Interviewer: The target is a DUF3572 family protein from Sphingomonas: MPVTTPTDAVSLGLIALATAVSDERRARRFLNLTGIGTEELRARAADPAILAALIRFLEAFEPDLVEVAGEIGVKPDELVAARRALEEAEQQ

The starting binder is a nanobody: QVQLQESGGGLVQAGGSLRLSCAASGRTSSILVMGWFRQAPGKEREFVAAITWSGGSTNYADSVKGRFTISRDNAKNTVYLQMNSLKPEDTAVYYCAAVYTDTGGSLSRYWGQGTQVTVSS

Backbone model:
């Protein structure tokens, strides 16, 4: 399977974030579990660390990962690849 | 709050090219990313390409890499999809989408109405 390059992952990550947080209960759990405030999320939405944290949150509950991937029109594996790319860029 | 208007669709022979445009209006100052999605009859919606508004980071579906190019003109609040080497399997309704922050700080996503692209053999 082709992999997403690091520069490609931010745009897909933003789409995933917006899709995931459109569900109010999921958004609340994401912010509570990560400790990210709503103002911090707004200010840092494009930050690779924030985007990777969102995708890891989805990976922790596969029905969410599958639902968000389906709404975007990508395979769940493409979101996982995006998360790996975001984390690699962050940790190098 | 944000409206998207797609244009540029049509009928083209395989191997040909089309350029789609999507102009955003309304509260455009808060756009974070714009992109294109497509849906062929009887199939699920498929991600095609996206570009971040400030950084210009792009992402493409594997099926279109090397043939499609997404670009933006921030002054006109417009995103473009240049589609080259078109194949019959590219036939679909193409939707423009935007992700933006509303005044309450929430992320919102908006879908356009779609424009038909038909690629004949």
């Amino acid at each position: 399977m082709p992999v997403t390059t690091p520069t490609d992952a931010v745009s897909l990550g933003l789409i995933a974030l917006a899709t995931a947080v459109s569900d109010e209960r999921r958004a609340r759990r994401f912010l509570n579990l990560t400790g990210i405030g709503t103002e911090e999320l707004r200010a840092r939405a494009a930050d690779p660390a924030i985007l990777a944290a969102l995708i890891r949150f989805l990976e922790a509950f596969e029905p969410d990962l599958v639902e968000v991937a389906g709404e975007i029109g990508v395979k769940p594996d493409e979101l996982v690849a995006a998360r790996r790319a975001l984390e690699e860029a962050e940790q190098q | 709050q944000v409206q998207l208007q797609e244009s540029g669709g049509g009928l083209v022979q395989a191997g040909g090219s089309l350029r789609l445009s999507c102009a955003a209006s309304g509260r455009t100052s808060s756009i974070l990313v714009m992109g294109w999605f497509r849906q062929a009859p009887g199939k699920e919606r498929e991600f095609v390409a996206a570009i971040t508004w400030s950084g210009g980071s792009t992402n493409y579906a594997d099926s279109v890499k090397g043939r499609f190019t997404i670009s933006r003109d921030n002054a006109k609040n417009t995103v473009y999809l240049q589609m080259n080497s078109l194949k019959p399997e590219d036939t679909a309704v193409y939707y423009c989408a935007a992700v933006y922050t509303d005044t309450g700080g929430s992320l919102s996503r908006y879908w356009g109405q779609g424009t038909q692209v038909t690629v004949s053999s």

How does it sit?

Designer: Numbering each chain sequentially, CDR1 and CDR2 meet the target helix around T7 to L14, while CDR3 reaches target A18, T19 and R42. Framework residues F37 and F47 lie against target I72 and V74. All structures and binding changes here are computed predictions, not measurements.

Interviewer: Consider I51->Q in CDR2, where isoleucine grazes target S11. Does it raise, lower or preserve binding?

Designer: It raises predicted binding and becomes the current lead. Q51 still only grazes that serine, but binder S57 gains hydrogen bonds to target S11 and contact with V10, suggesting an indirect effect on the loop.

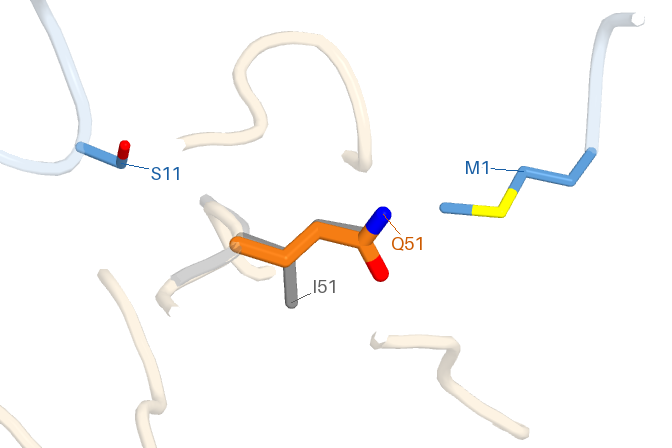
I51->Q near target M1 and S11, with the old side chain gray, the new orange and target residues blue. Throughout, dashed lines are the polar contacts of just the one model drawn; the discussion ignores those that don't recur across predictions.

Interviewer: Binder S57 now hydrogen-bonds to target D8 and S11. How does S57->L alter the interaction?

Designer: The predicted interaction is greatly diminished, with no reliable placement. Leucine is bulkier and lacks the hydroxyl, so it probably disrupts those bonds.

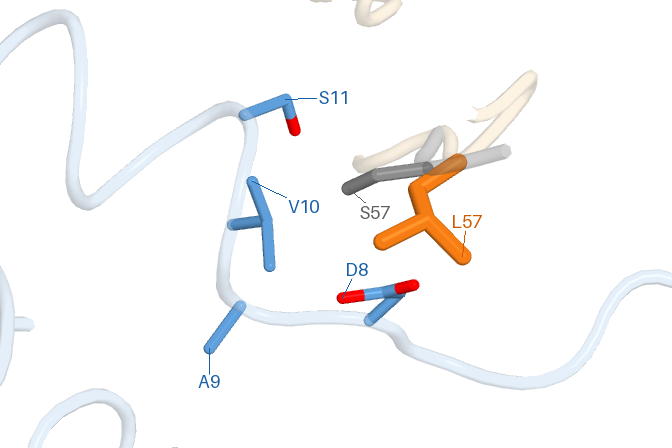
S57->L laid onto the earlier pose, beside target D8 to S11.

Interviewer: Should I expect a boost from S57->N, G105->P and L107->W? Beyond the serine's bonds, G105 skims target T38 and R42, and L107 rests against target L17 and A45.

Designer: No, expect a steep decline. No dependable pose emerges. Crowding or a stiffened CDR3 could be responsible, but the replacements cannot be separated.

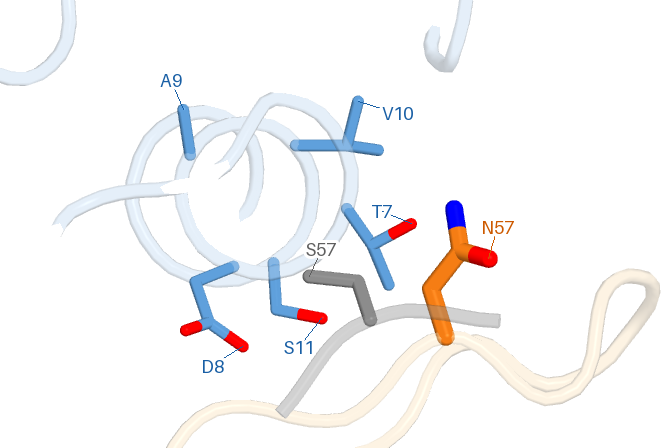
S57->N beside target T7 to S11.

Interviewer: Take G105->W and L107->I at those same CDR3 sites, plus S108->V, where serine has no lasting contact. Is that a downgrade?

Designer: No, a predicted upgrade, and all three are kept. W105 reaches target A27 and L31, I107 fits against A18, L41 and A45, and V108 brushes A18. Binder F47 also gains target I15. Broader hydrophobic contact plausibly helps.

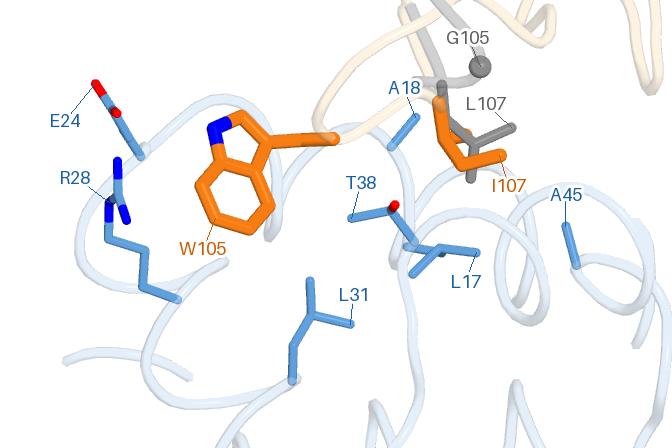
L107->I and G105->W among target L17, A18, L31 and A45.

Interviewer: Binder N59 hydrogen-bonds to target D8's backbone, and binder R109 to target T19. How do N59->V and R109->L change affinity?

Designer: They are predicted to raise it, and both join the current lead. V59 leans on target D8, while L109 skims A18 and T19. Both old bonds and some packing disappear, but binder T52 and S57 gain backbone hydrogen bonds to target S11, perhaps seating CDR2 better.

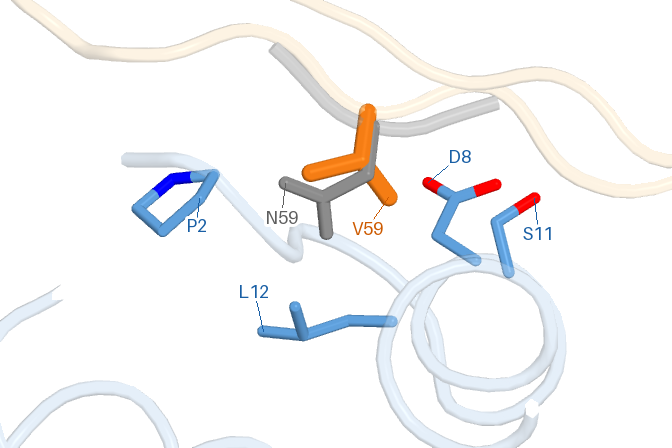
N59->V near target D8, S11 and L12.

Interviewer: What happens to affinity with L32->M in CDR1, where leucine meets target L14?

Designer: Modelled affinity holds about steady, so L32 stays. Methionine keeps target L14 and adds A45, and contacts appear elsewhere, without evident benefit.

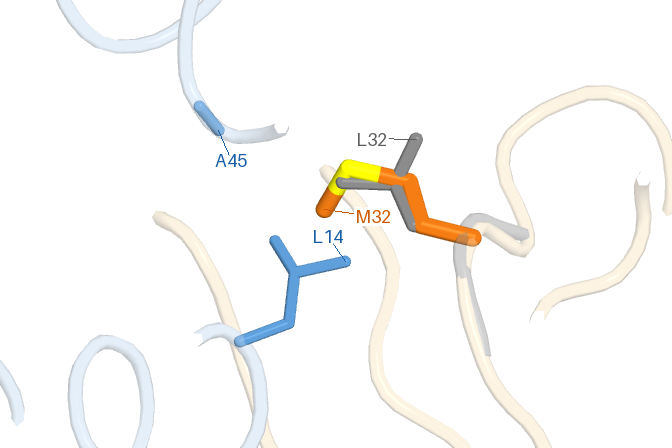
L32->M beside target L14 and A45.

Interviewer: Binder S57 bonds to target T7, D8 and S11, while binder D102 grazes target R42. Do S57->H and D102->W raise, lower or preserve binding?

Designer: They lower predicted binding sharply, leaving the pose uncertain. Histidine may not fit the serine's niche, though tryptophan could contribute.

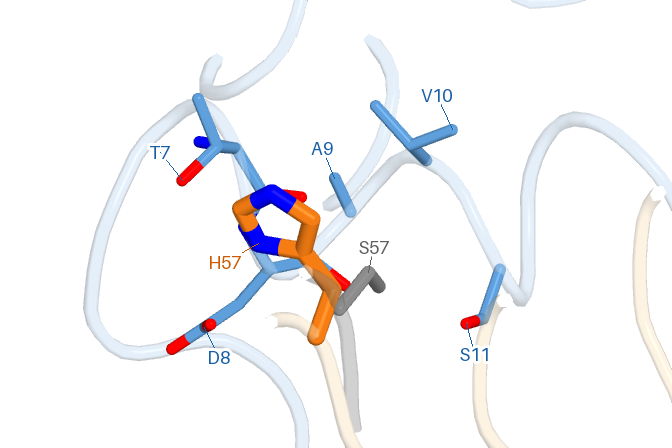
S57->H laid onto the earlier pose, beside target T7 to S11.

Interviewer: This round pairs S57->L at that site with G104->Y, where glycine's backbone bonds to target R42. How is the interaction altered?

Designer: It is greatly diminished in the prediction, with no trustworthy placement. Leucine does that alone, so we learn little about tyrosine.

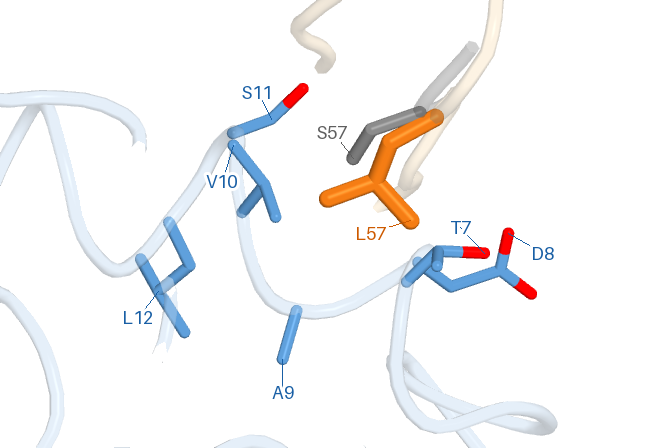
S57->L laid onto the earlier pose, beside target T7 to L12.

Interviewer: Binder I107 nestles among target L17, A18, L41 and R42. Should I expect I107->T to boost binding?

Designer: No, expect a large decline and no settled pose. Threonine is branched like isoleucine but smaller and polar, so this largely nonpolar patch probably needs a fuller hydrocarbon side chain.

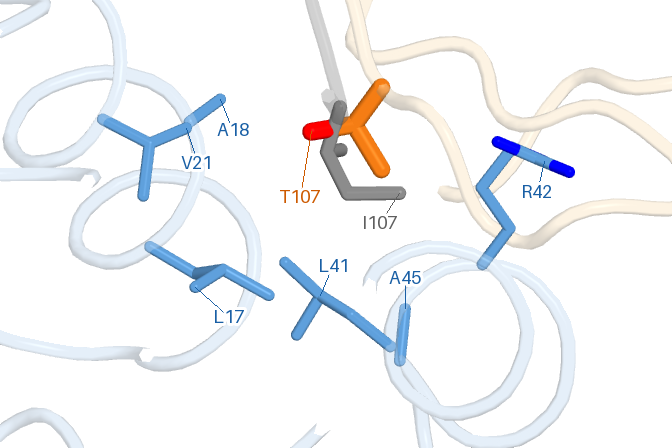
I107->T laid onto the earlier pose, among target L17, A18, L41 and R42.

Interviewer: Binder V59 contacts target D8, and binder S106 brushes target R42. Is V59->N with S106->Y a downgrade?

Designer: No, essentially a lateral move in the prediction, and neither is kept. N59 lightly meets target D8, S11 and L12, and Y106 grazes E24. The backbone bonds from binder T52 and S57 to target S11 vanish, so those may be dispensable.

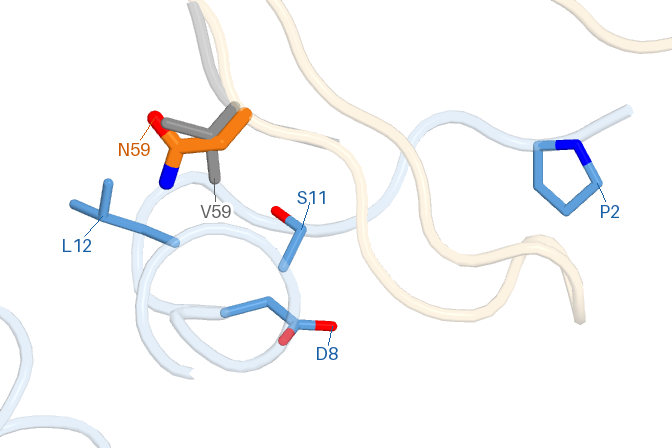
V59->N near target D8, S11 and L12.

Interviewer: Binder G56 skims target T7 and D8, next to the serine's bonding network. How do G56->T and S57->H change affinity?

Designer: They are predicted to lower it greatly. The pose shifts, T56 makes no stable contact, and H57 lands on target A46. Binder I107 also loses target L17. Losing the serine's anchoring is a likely cause.

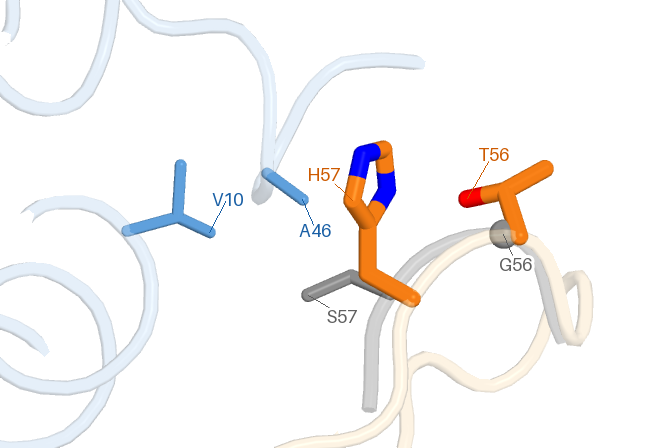
S57->H and G56->T near target V10 and A46, with the old binder laid onto the new pose.

Interviewer: What happens with L32->W, V33->Q and I107->Q? The first two sites cover target L14, with V33 also meeting S11, and I107 fills the patch around target L17.

Designer: Computed affinity falls steeply, with no convincing pose. Polar glutamines may suit these nonpolar contacts poorly, and tryptophan may crowd them.

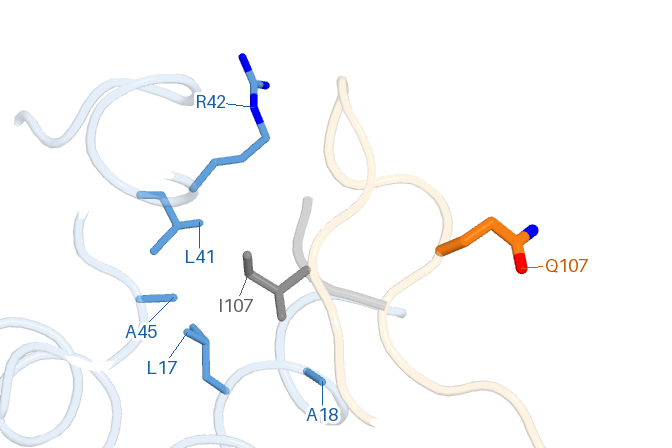
I107->Q laid onto the earlier pose, among target L17, A18 and L41.

Interviewer: Consider V99->I, W105->G and V108->L. V99 contacts target I15 and A18, W105 spans target V21, E24, A27 and T38, and V108 grazes target A18. Is binding raised, lowered or preserved?

Designer: Predicted binding is much lower, and placement is unreliable. Removing tryptophan's broad surface is a plausible cause, though not an isolated one.

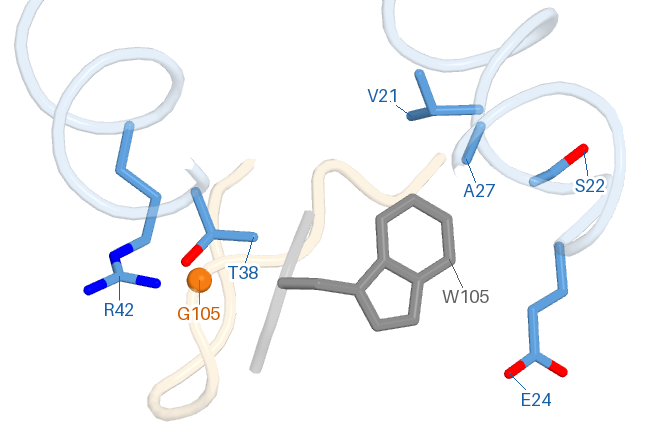
W105->G laid onto the earlier pose, near target V21, E24, A27 and T38.

Interviewer: How do T58->S, G104->D and I107->Y alter the interaction? T58 skims target D8 and S11, G104 bonds to target R42, and I107 occupies its hydrophobic patch.

Designer: The modelled interaction is diminished. Y107 stays in the patch and bonds to the backbone of target L41 and R42, while S58 grazes D8 and D104 has no lasting contact. Losing glycine's bond may outweigh the gains, but the contacts don't settle it.

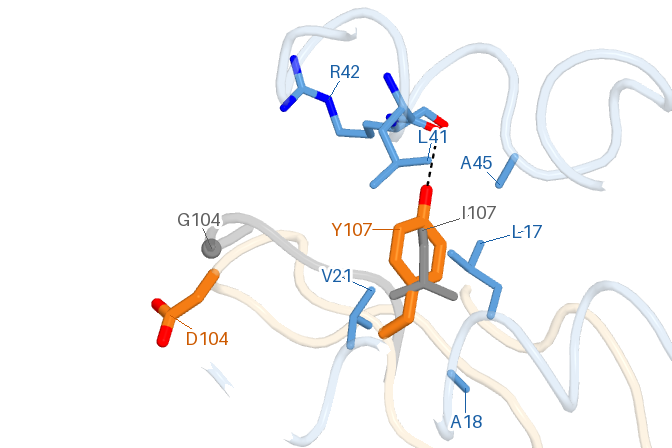
I107->Y and G104->D near target L17, A18, L41 and R42.

Interviewer: Binder A50 lightly meets target S11 and I15, and binder T52 sits against target S11 with a backbone bond. Should A50->Y with T52->L boost binding?

Designer: No, expect a severe decline. No credible pose remains, perhaps because two larger side chains cannot fit so near the helix.

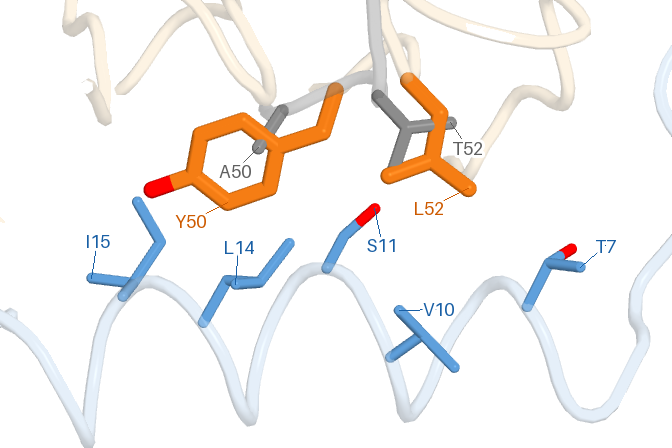
T52->L and A50->Y near target V10, S11, L14 and I15.

Interviewer: Binder G104 bonds to target R42, which binder S106 just brushes. Is G104->E with S106->T a downgrade?

Designer: No, a predicted upgrade, and it becomes the current lead. E104 only grazes target R42, but binder W105 now makes a backbone bond to it, and T106 settles against target T38 and L41. Threonine's extra methyl may help. So might glutamate's charge, although no salt bridge appears.

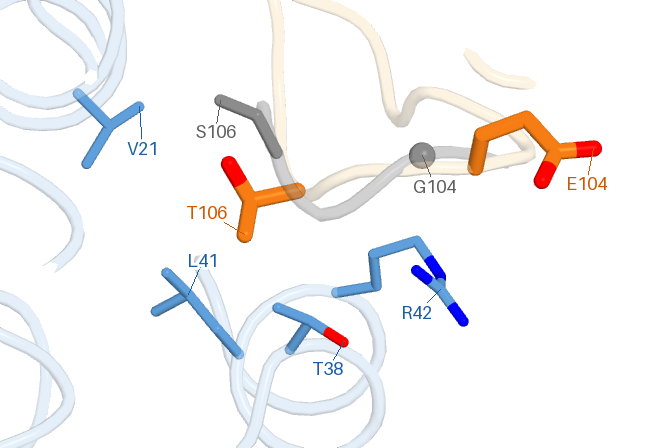
S106->T and G104->E near target T38, L41 and R42.

Interviewer: How do L32->G and G56->L change affinity? L32 covers target L14, and G56 skims target T7.

Designer: They are expected to lower it greatly, and the pose is unresolved. Glycine may leave target L14 uncovered, while leucine could strain the CDR2 turn.

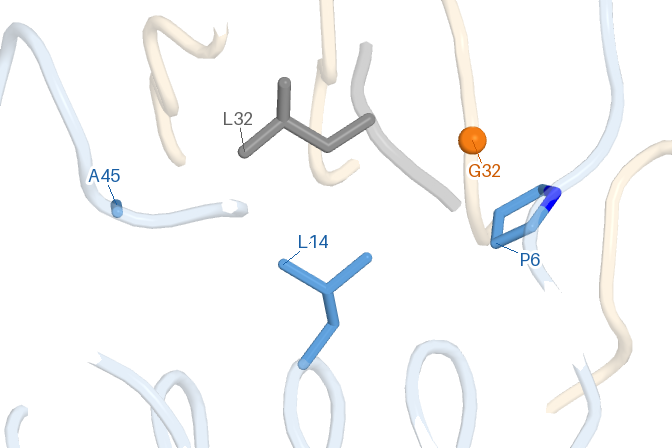
L32->G near target P6, L14 and A45.

Interviewer: What happens with L32->I, T52->V and S57->Y? L32 meets target L14, T52 holds target S11, and S57 bonds to target T7, D8 and S11.

Designer: Predicted affinity falls sharply, in a different pose. I32 moves to target L41 and R42, V52 to L14, and Y57 to V10 and L14, with a bond to S11. Tyrosine probably cannot reproduce serine's close grip on the backbone.

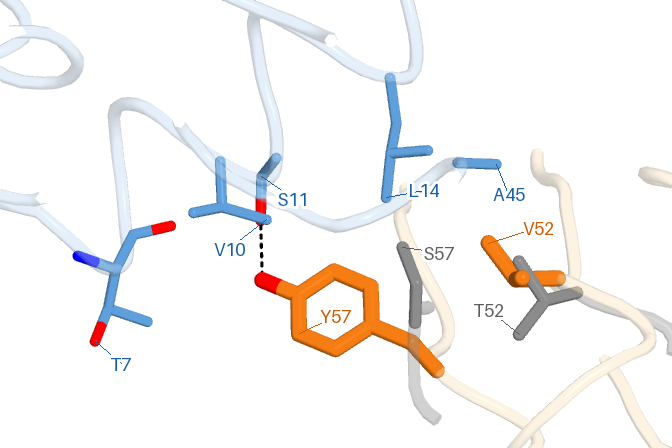
S57->Y and T52->V near target V10, S11 and L14, with the old binder laid onto the new pose.

Interviewer: Which design is best overall?

Designer: The one carrying I51->Q, N59->V, G104->E, G105->W, S106->T, L107->I, S108->V and R109->L. It is predicted to be far better than the start, with a confidently modelled interface: QVQLQESGGGLVQAGGSLRLSCAASGRTSSILVMGWFRQAPGKEREFVAAQTWSGGSTVYADSVKGRFTISRDNAKNTVYLQMNSLKPEDTAVYYCAAVYTDTEWTIVLYWGQGTQVTVSS

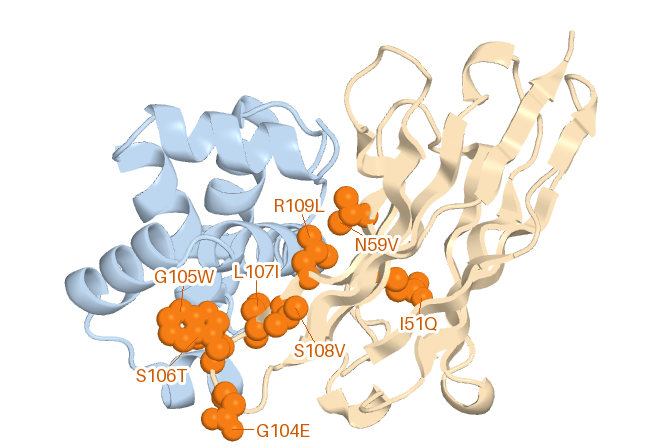
The final complex, with the target pale blue, the binder pale orange and side chains that differ from the start as orange spheres.

Interviewer: What does this target want from a binder?

Designer: The predictions favor a compact polar anchor and broad hydrophobic contact. In CDR2, small hydroxyl-bearing S57 bonds to target T7, D8 and S11, supported by T52 and, apparently indirectly, Q51. In CDR3, aliphatic I107 covers target L17, A18 and A45, while aromatic W105 and compact T106 extend across target A27, T38 and L41, though each arrives alongside other replacements.

Nonpolar binder L32, V33 and V99 cover target L14, I15 and A18. Framework F37 and F47 add aromatic contact but are never varied.

The clearest things to avoid are a bulkier residue at binder position 57 and a small polar one at 107. Combined replacements also argue against enlarging positions 50 and 52 or stripping the side chains from 32 and 105.